# Minibinder interface review: Haem-NO-binding protein

The target was the Haem-NO-binding protein from Flavobacteriaceae.

Target sequence: MLSLLSHLSKKTTISIDDLLLVYSEHFFDVLVNSYPELIKQYKDPIDMLASIESHIHVEVQKIYPDAELPTFQIQNKTKNSLTMIYKSSRAMYYFGLGLMNKTFEHFNSSAEIIMEKLKEDGTEVKFIITKN

Starting binder: QEDEEELREAIEEAEEIAEEAEEEVRKQGRPSAKARLLAKMIRLTDKYAKKSSNPKVLFALFYTLLQALQSL

Predicted starting complex, target first:
């Protein structure tokens, strides 16, 4: 995403959300190339979104047993929709958004993604995802 | 083991990048410092994705760099 980096370098203000979004989208590409078996096990973007961050969490905890990582709590899942509560102590929900964007892109699919802050500091965000 | 040494090296590089960025942002406060941090994070992730067959290295980098972003 070299062109995106060039665009960001021209802005007068760069937020942490910008960094999280760009890095998450790049990290997804790295996972696909380095961990194809993790990604290929999923045949549907909804199923993948429901499981992928939990898998990342487990792998990090093998290295850092006391790691404090963001979590998704599934509230509702159907064939075409997913509602999750994203909890993170430092409001990292734009990282979650980046992974979601890339997941649907990976499946040549699209979705409407709505983010509702349940707390104004962004530490709890409700993601309402509707596959088109 | 060789994997453990590579993991340690990757984490050390990530921590160095984080420290440089915090100092640069603190001293100058410029948006370009954040863009440079992001570029270094991407380059480091790509470096170890190509260099290492051990996925633990990528996940350790991921966690360390995210912690660094949270500190800005």
């Amino acid at each position: 995403m070299l062109s995106l980096l060039s665009h960001l370098s021209k802005k007068t203000t760069i937020s942490i959300d910008d960094l999280l979004l760009v890095y998450s989208e790049h990290f997804f590409d790295v996972l696909v190339n380095s961990y194809p078996e993790l990604i290929k096990q999923y045949k549907d973007p909804i199923d993948m979104l429901a499981s992928i961050e939990s898998h990342i969490h487990v792998e990090v905890q093998k290295i850092y047993p006391d790691a404090e990582l963001p979590t998704f709590q599934i509230q509702n899942k159907t064939k075409n929709s997913l509602t999750m509560i994203y909890k993170s102590s430092r409001a990292m929900y734009y990282f979650g958004l980046g992974l979601m964007n890339k997941t649907f892109e990976h499946f040549n699919s699209s979705a409407e993604i709505i983010m509702e802050k349940l707390k104004e500091d962004g530490t709890e965000v409700k993601f309402i995802i509707t596959k088109n | 083991q060789e994997d453990e040494e590579e993991l340690r090296e990757a984490i050390e590089e990530a921590e160095e990048i984080a420290e440089e960025a915090e100092e640069e942002v603190r001293k100058q406060g410029r948006p370009s410092a954040k863009a440079r941090l992001l570029a270094k994070m991407i380059r480091l992730t790509d470096k170890y994705a190509k260099k290492s067959s051990n996925p633990k290295v990528l996940f350790a980098l991921f966690y360390t760099l995210l912690q660094a972003l949270q500190s800005l």

All structures and binding effects described here were computed, not measured.

## The rim near target R90 and I14

Trial 1 introduced Q70K+S71A, and the predicted verdict for binding was essentially no change. Binder Q70 had packed against target R90 and M92. Lysine gave up M92 but added a backbone hydrogen bond to R90, which the new alanine only grazed. The exchange appeared even, and the starting design stayed.

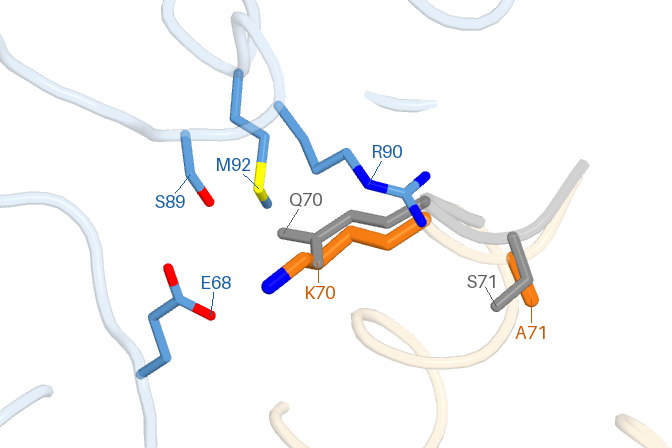
Q70K+S71A near target R90 and M92, with old side chains gray, new ones orange and target residues blue. These views use one predicted model apiece and draw its polar contacts as dashes; the discussion ignores those that don't recur across predictions.

In trial 2, P31V+K34D+M41R had far lower predicted affinity than the starting design, and no reliable pose. Binder P31 had rested on target T12 and T13, K34 on L19 with a hydrogen bond to the I14 backbone, and M41 on Y23. Short, acidic aspartate probably could not match lysine's reach or packing.

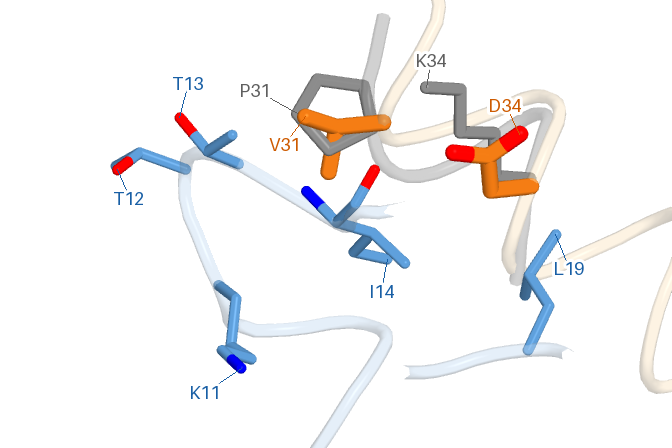
K34D and P31V laid onto the earlier pose, near target T13, I14 and L19.

The predicted affinity of P31D+S53P, trial 3, rose above the starting design's. Binder D31 packed on target T13 and I14 and hydrogen-bonded to the I14 backbone, which proline's side chain could not do. Binder P53 brushed target Y35 and may have stiffened its own loop. Either could have helped, and both were carried forward.

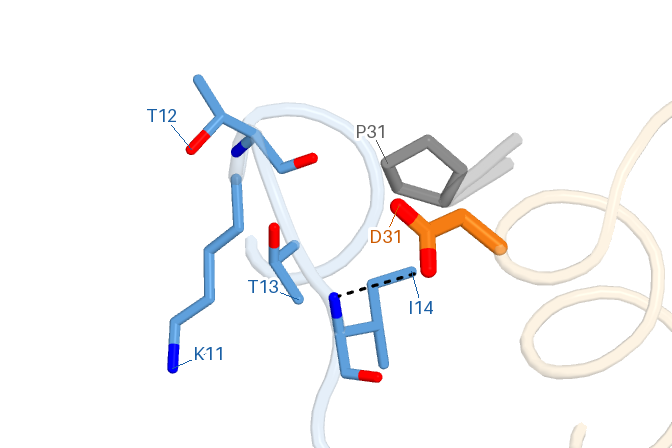
P31D beside target T12, T13 and I14.

## The faces of binder helices 2 and 3

With K34R+L38R in trial 4, the predicted verdict was severe impairment. Binder R34 still packed on target I16 and L19 but lost the I14 hydrogen bond. Binder R38 kept target L19 and V22 but lost Y23. Placing charge against this hydrophobic patch was a plausible cost.

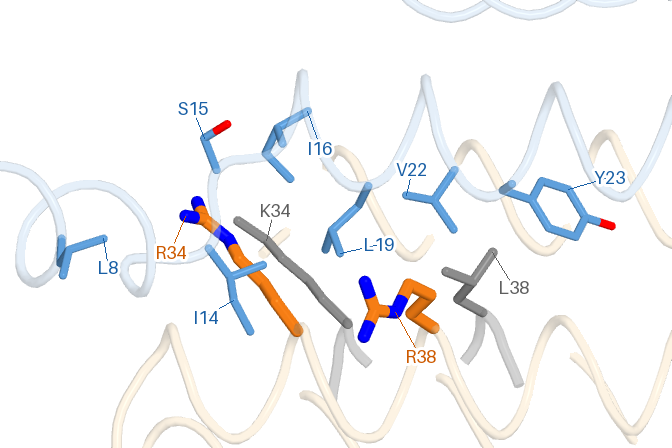
K34R+L38R near target I14, I16, L19, V22 and Y23.

In trial 5, A39Y+A60R+Q67H had lower predicted affinity than the best design so far. Binder Y39 found no steady partner, R60 packed on target Y64 where alanine had met I63, and H67 hydrogen-bonded to target R90. Binder K34 meanwhile lost target I14 and I16, so the larger side chains may have shifted the fit.

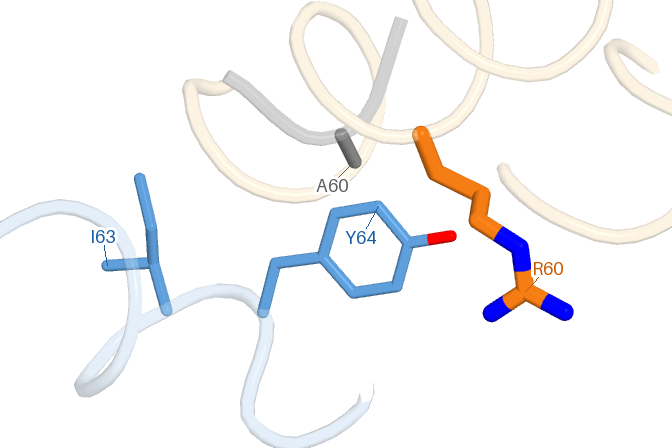
A60R beside target I63 and Y64.

Predicted affinity for L38G+L69Y, trial 6, sank far below the best design so far, with no dependable pose. Binder L38 had covered target L19, V22 and Y23, and binder L69 had covered I16 and L19. Glycine probably left a gap and weakened the helix, while tyrosine may have crowded the patch.

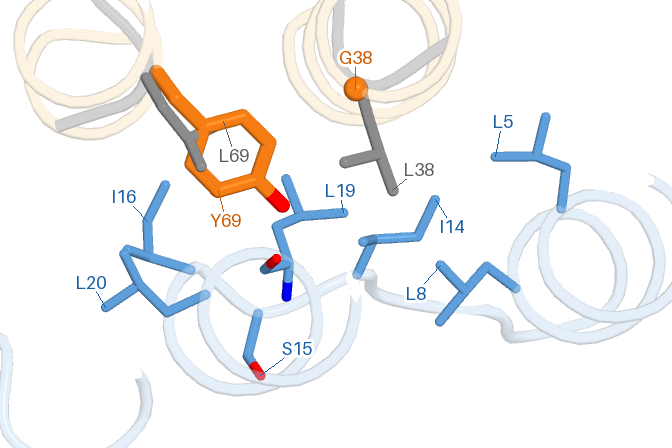
L38G+L69Y laid onto the earlier pose, near target I16, L19 and L20.

When trial 7 introduced L38I+L69N, the predicted verdict was again severe impairment without a trustworthy pose. Isoleucine retained hydrophobicity but branched closer to the backbone, and asparagine offered a polar amide in place of leucine's packing. Together, these trials suggested that the patch around target L19 selected for shape as well as hydrophobicity.

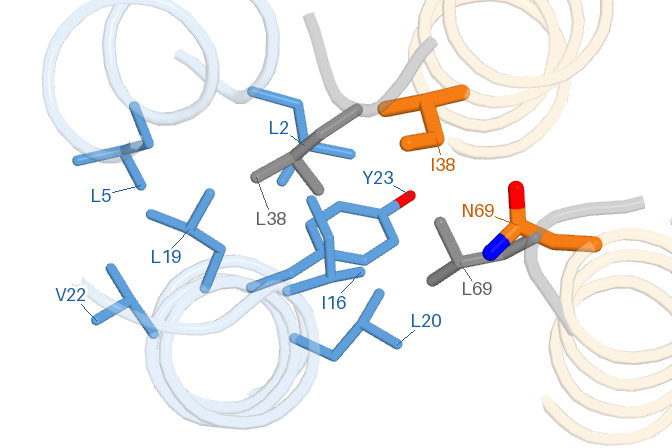
L38I+L69N near target I16, L19, V22 and Y23.

In trial 8, A49S+T64F had much lower predicted affinity than the best design so far. Binder S49 packed on target V30, which alanine had only skimmed. Binder T64 had hydrogen-bonded to target Y64, whereas phenylalanine made no lasting contact. Trading a hydroxyl for an unpartnered ring may have been the cost.

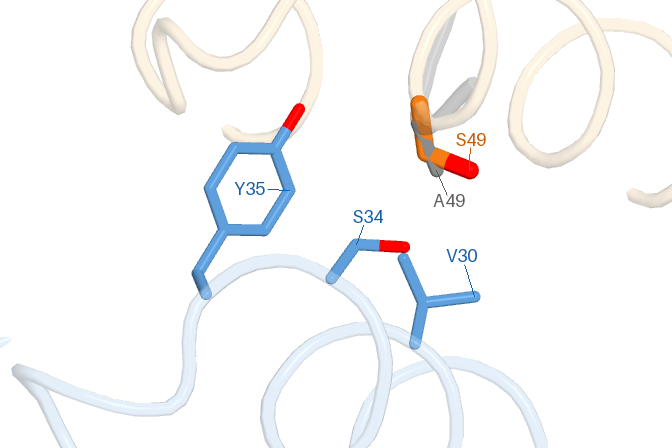
A49S near target V30, S34 and Y35.

The predicted affinity of L58V+L66M+Q67K, trial 9, climbed above the best design so far. Binder V58 kept target Y35 and exchanged V30 for F27. Binder M66 kept target M92 and reached L20 in place of Y23 and F95, while K67 had no steady partner. The two hydrophobic replacements may have fitted more closely, although binder K34 lost its hydrogen bond. All three were carried forward.

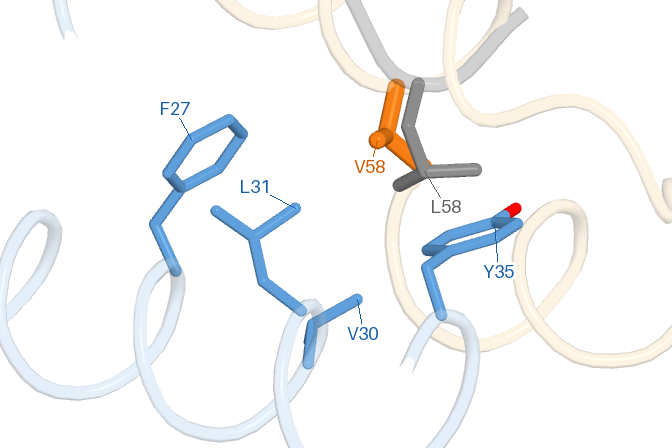
L58V among target F27, V30, L31 and Y35.

## Binder helix 1 and the surroundings of binder Y63

With E4A+E20V in trial 10, the predicted verdict was improvement. Neither position held a steady target contact before or after, so any effect was probably indirect, perhaps through reduced negative charge or altered helix packing. Binder L7 gained target Y64 and binder K34 recovered its hydrogen bond, though other contacts were lost. Both replacements were kept.

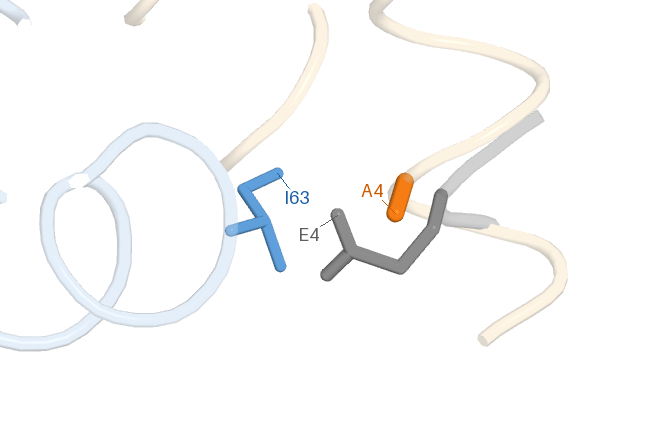
E4A near target I63, with the old binder laid onto the new pose.

In trial 11, I11V+Y63L had far lower predicted affinity than the best design so far. Binder Y63 had spanned target L69, P70 and F95, but leucine reached only L69, suggesting it was too small. Binder position 11 merely grazed target Y64 with either side chain.

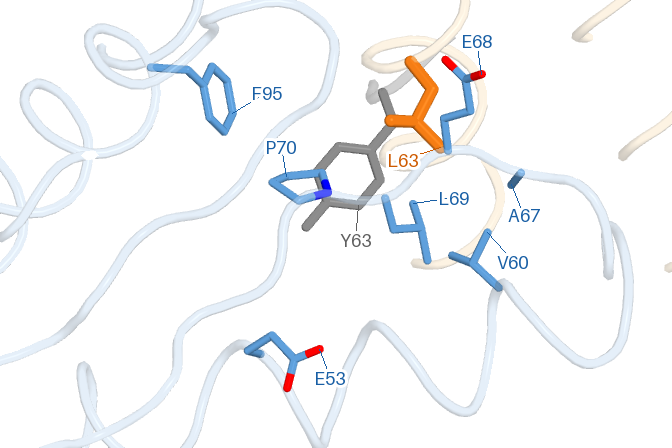
Y63L near target L69, P70 and F95.

Predicted affinity for I42K+Y63L, trial 12, fell below the best design so far. Binder K42 packed on target H26 as isoleucine had, while binder L63 retained only target P70. The smaller footprint at position 63 was the likelier cause.

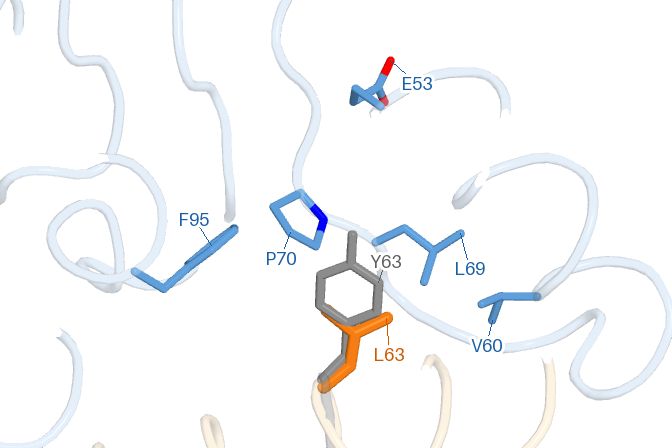
Y63L near target V60, L69, P70 and F95.

When trial 13 introduced I11V+L65A, the predicted verdict was severe impairment. Binder A65 still met target Y23, with less surface to offer, and binder L7 lost target Y64. I11V had now appeared in two large declines, so it may have loosened the binder's own packing, though it was never tested alone.

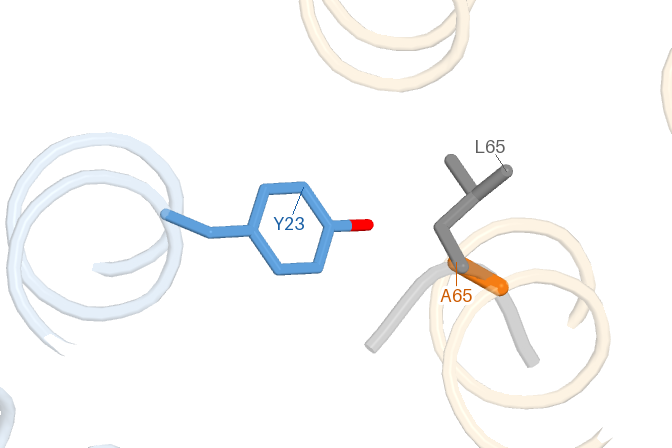
L65A beside target Y23.

In trial 14, E15R+I42K+A60V had predicted affinity similar to the best design so far and was not adopted. Binder position 15 stayed clear of the target, K42 maintained the packing on target H26, and binder V60 leaned more firmly on target Y64 than alanine had. This apparent tolerance of I42K reinforced the case against Y63L in trial 12.

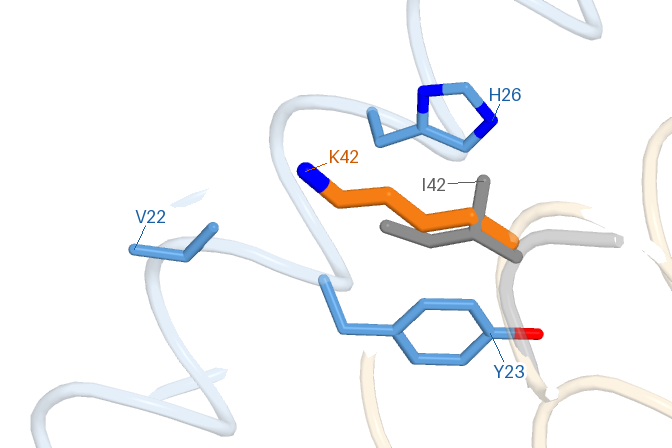
I42K near target V22, Y23 and H26.

## Polar contacts and the hydrophobic center

The predicted affinity of K34P+D46N+K56G, trial 15, dropped far below the best design so far. Binder P34 lost lysine's hydrogen bond and its packing on target I16 and L19, while binder G56 lost a salt bridge to target E59. Binder N46 preserved the hydrogen bond to target H26. Proline and glycine probably also destabilized their helices.

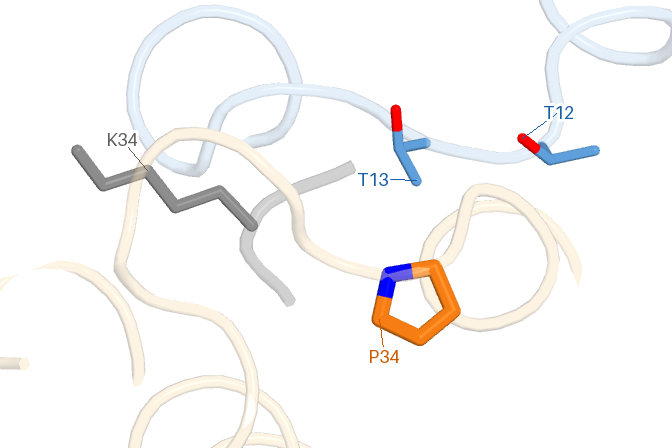
K34P near target T12 and T13, with the old binder laid onto the new pose.

With V57H+F62T in trial 16, the predicted verdict was severe impairment. Binder F62 had nestled among target Y23, S24, F27, F95 and L99. Threonine added a hydrogen bond to Y23 but lost S24 and L99, probably underfilling the pocket. Binder H57 lost valine's faint contact with target I63.

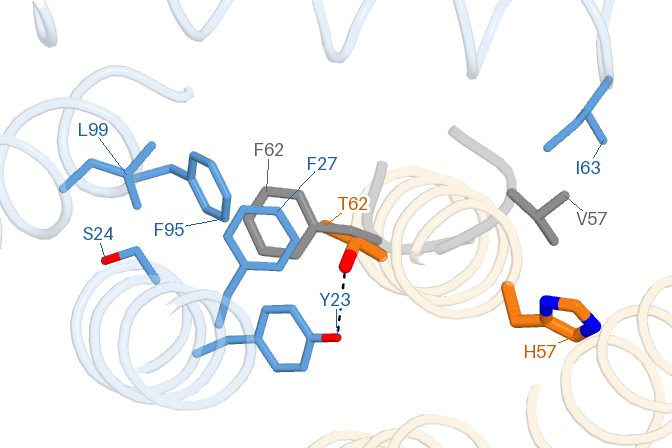
V57H+F62T with target Y23, F27, I63, F95 and L99.

In trial 17, V58M+A60G+L69E had far lower predicted affinity than the best design so far, and its pose was uncertain. Binder L69 had packed on target I16, L19 and L20, an unwelcoming setting for glutamate. Methionine's length near target F27 and Y35, or glycine's flexibility, could also have contributed.

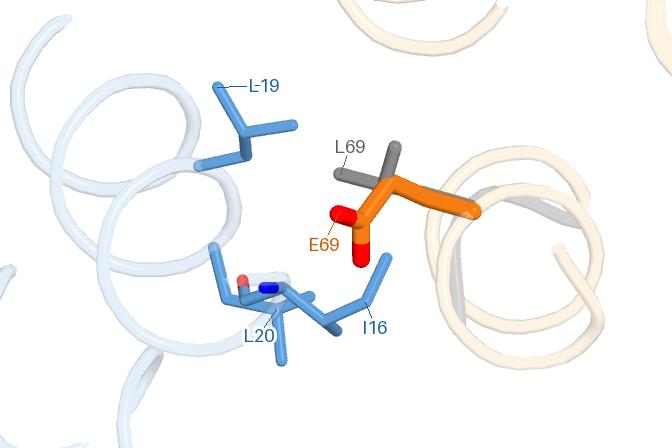
L69E laid onto the earlier pose, near target I16, L19 and L20.

Predicted affinity for A60V+Y63I, trial 18, sank well below the best design so far. Binder V60 packed on target I63. The new isoleucine met target V60 and Y64, abandoning all three of tyrosine's partners. Since A60V had been tolerated in trial 14, the missing ring was the stronger suspect.

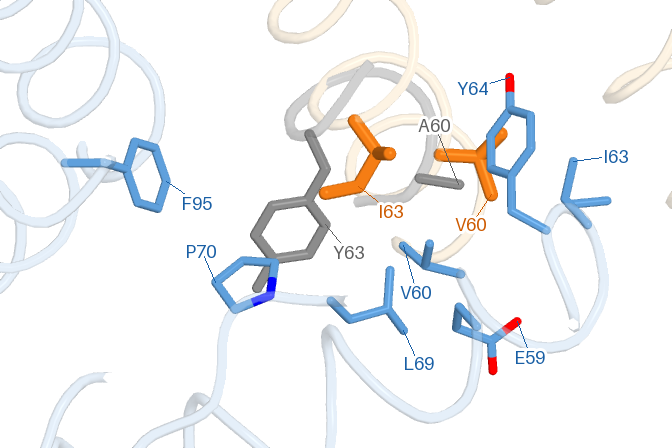
A60V+Y63I among target V60, I63, Y64, L69, P70 and F95.

When trial 19 introduced I42S+T45L+K56I, the predicted verdict was severe impairment. Binder S42 hardly reached target H26, and L45 lost threonine's hydrogen bond to target Y23. Binder I56 packed more widely but surrendered the salt bridge to target E59. Extra hydrophobic contact apparently did not repay these losses.

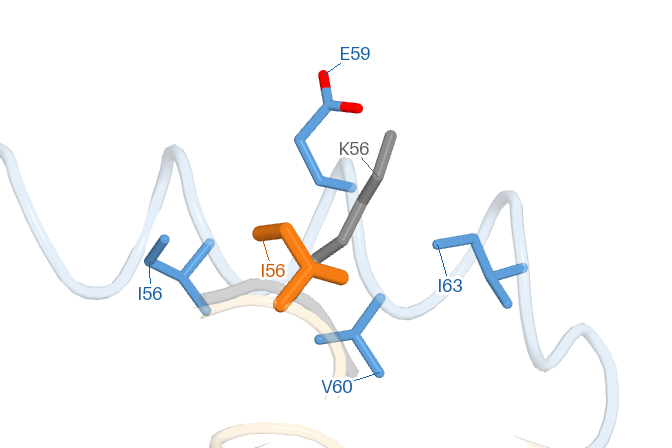
K56I near target I56, E59, V60 and I63.

## The resulting interface

The best design overall came from trial 10 and carried E4A+E20V+P31D+S53P+L58V+L66M+Q67K. Its predicted binding was far better than the start's, with a confidently modelled interface.

Final binder: QEDAEELREAIEEAEEIAEVAEEEVRKQGRDSAKARLLAKMIRLTDKYAKKSPNPKVVFALFYTLMKALQSL

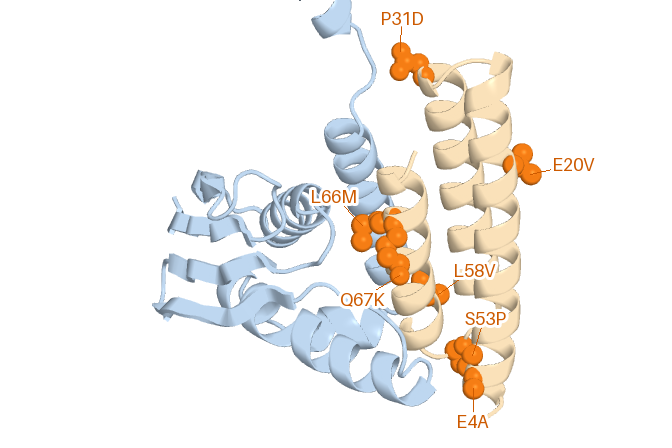
The whole final complex, with the target pale blue, the binder pale orange and the side chains changed from the start as orange spheres.

Every trial combined replacements, so preferences at single positions remained inferences. The predictions favored an aromatic center: binder F62 in the pocket lined by target Y23, F27, F95 and L99, and binder Y63 across target L69, P70 and F95. Binder F59, never varied, packed on target F27, L31 and I56. Around these, they favored leucines at binder 38 and 65 against target Y23 and at binder 69 against target I16, L19 and L20. Binder V58 and M66 completed the hydrophobic surface.

Among polar contacts, the predictions favored binder D31 and K34 beside target I14, and hydroxyls at binder T45 and T64, which had bonded to target Y23 and Y64. They also favored binder K56 opposite target E59. Binder positions 42, 70 and 71 appeared to allow some variation.

The predictions argued against shrinking the aromatic anchors, putting charged or polar groups on the patch around target L19, introducing glycine or proline within the binding helices, and trading paired polar groups for hydrophobic bulk.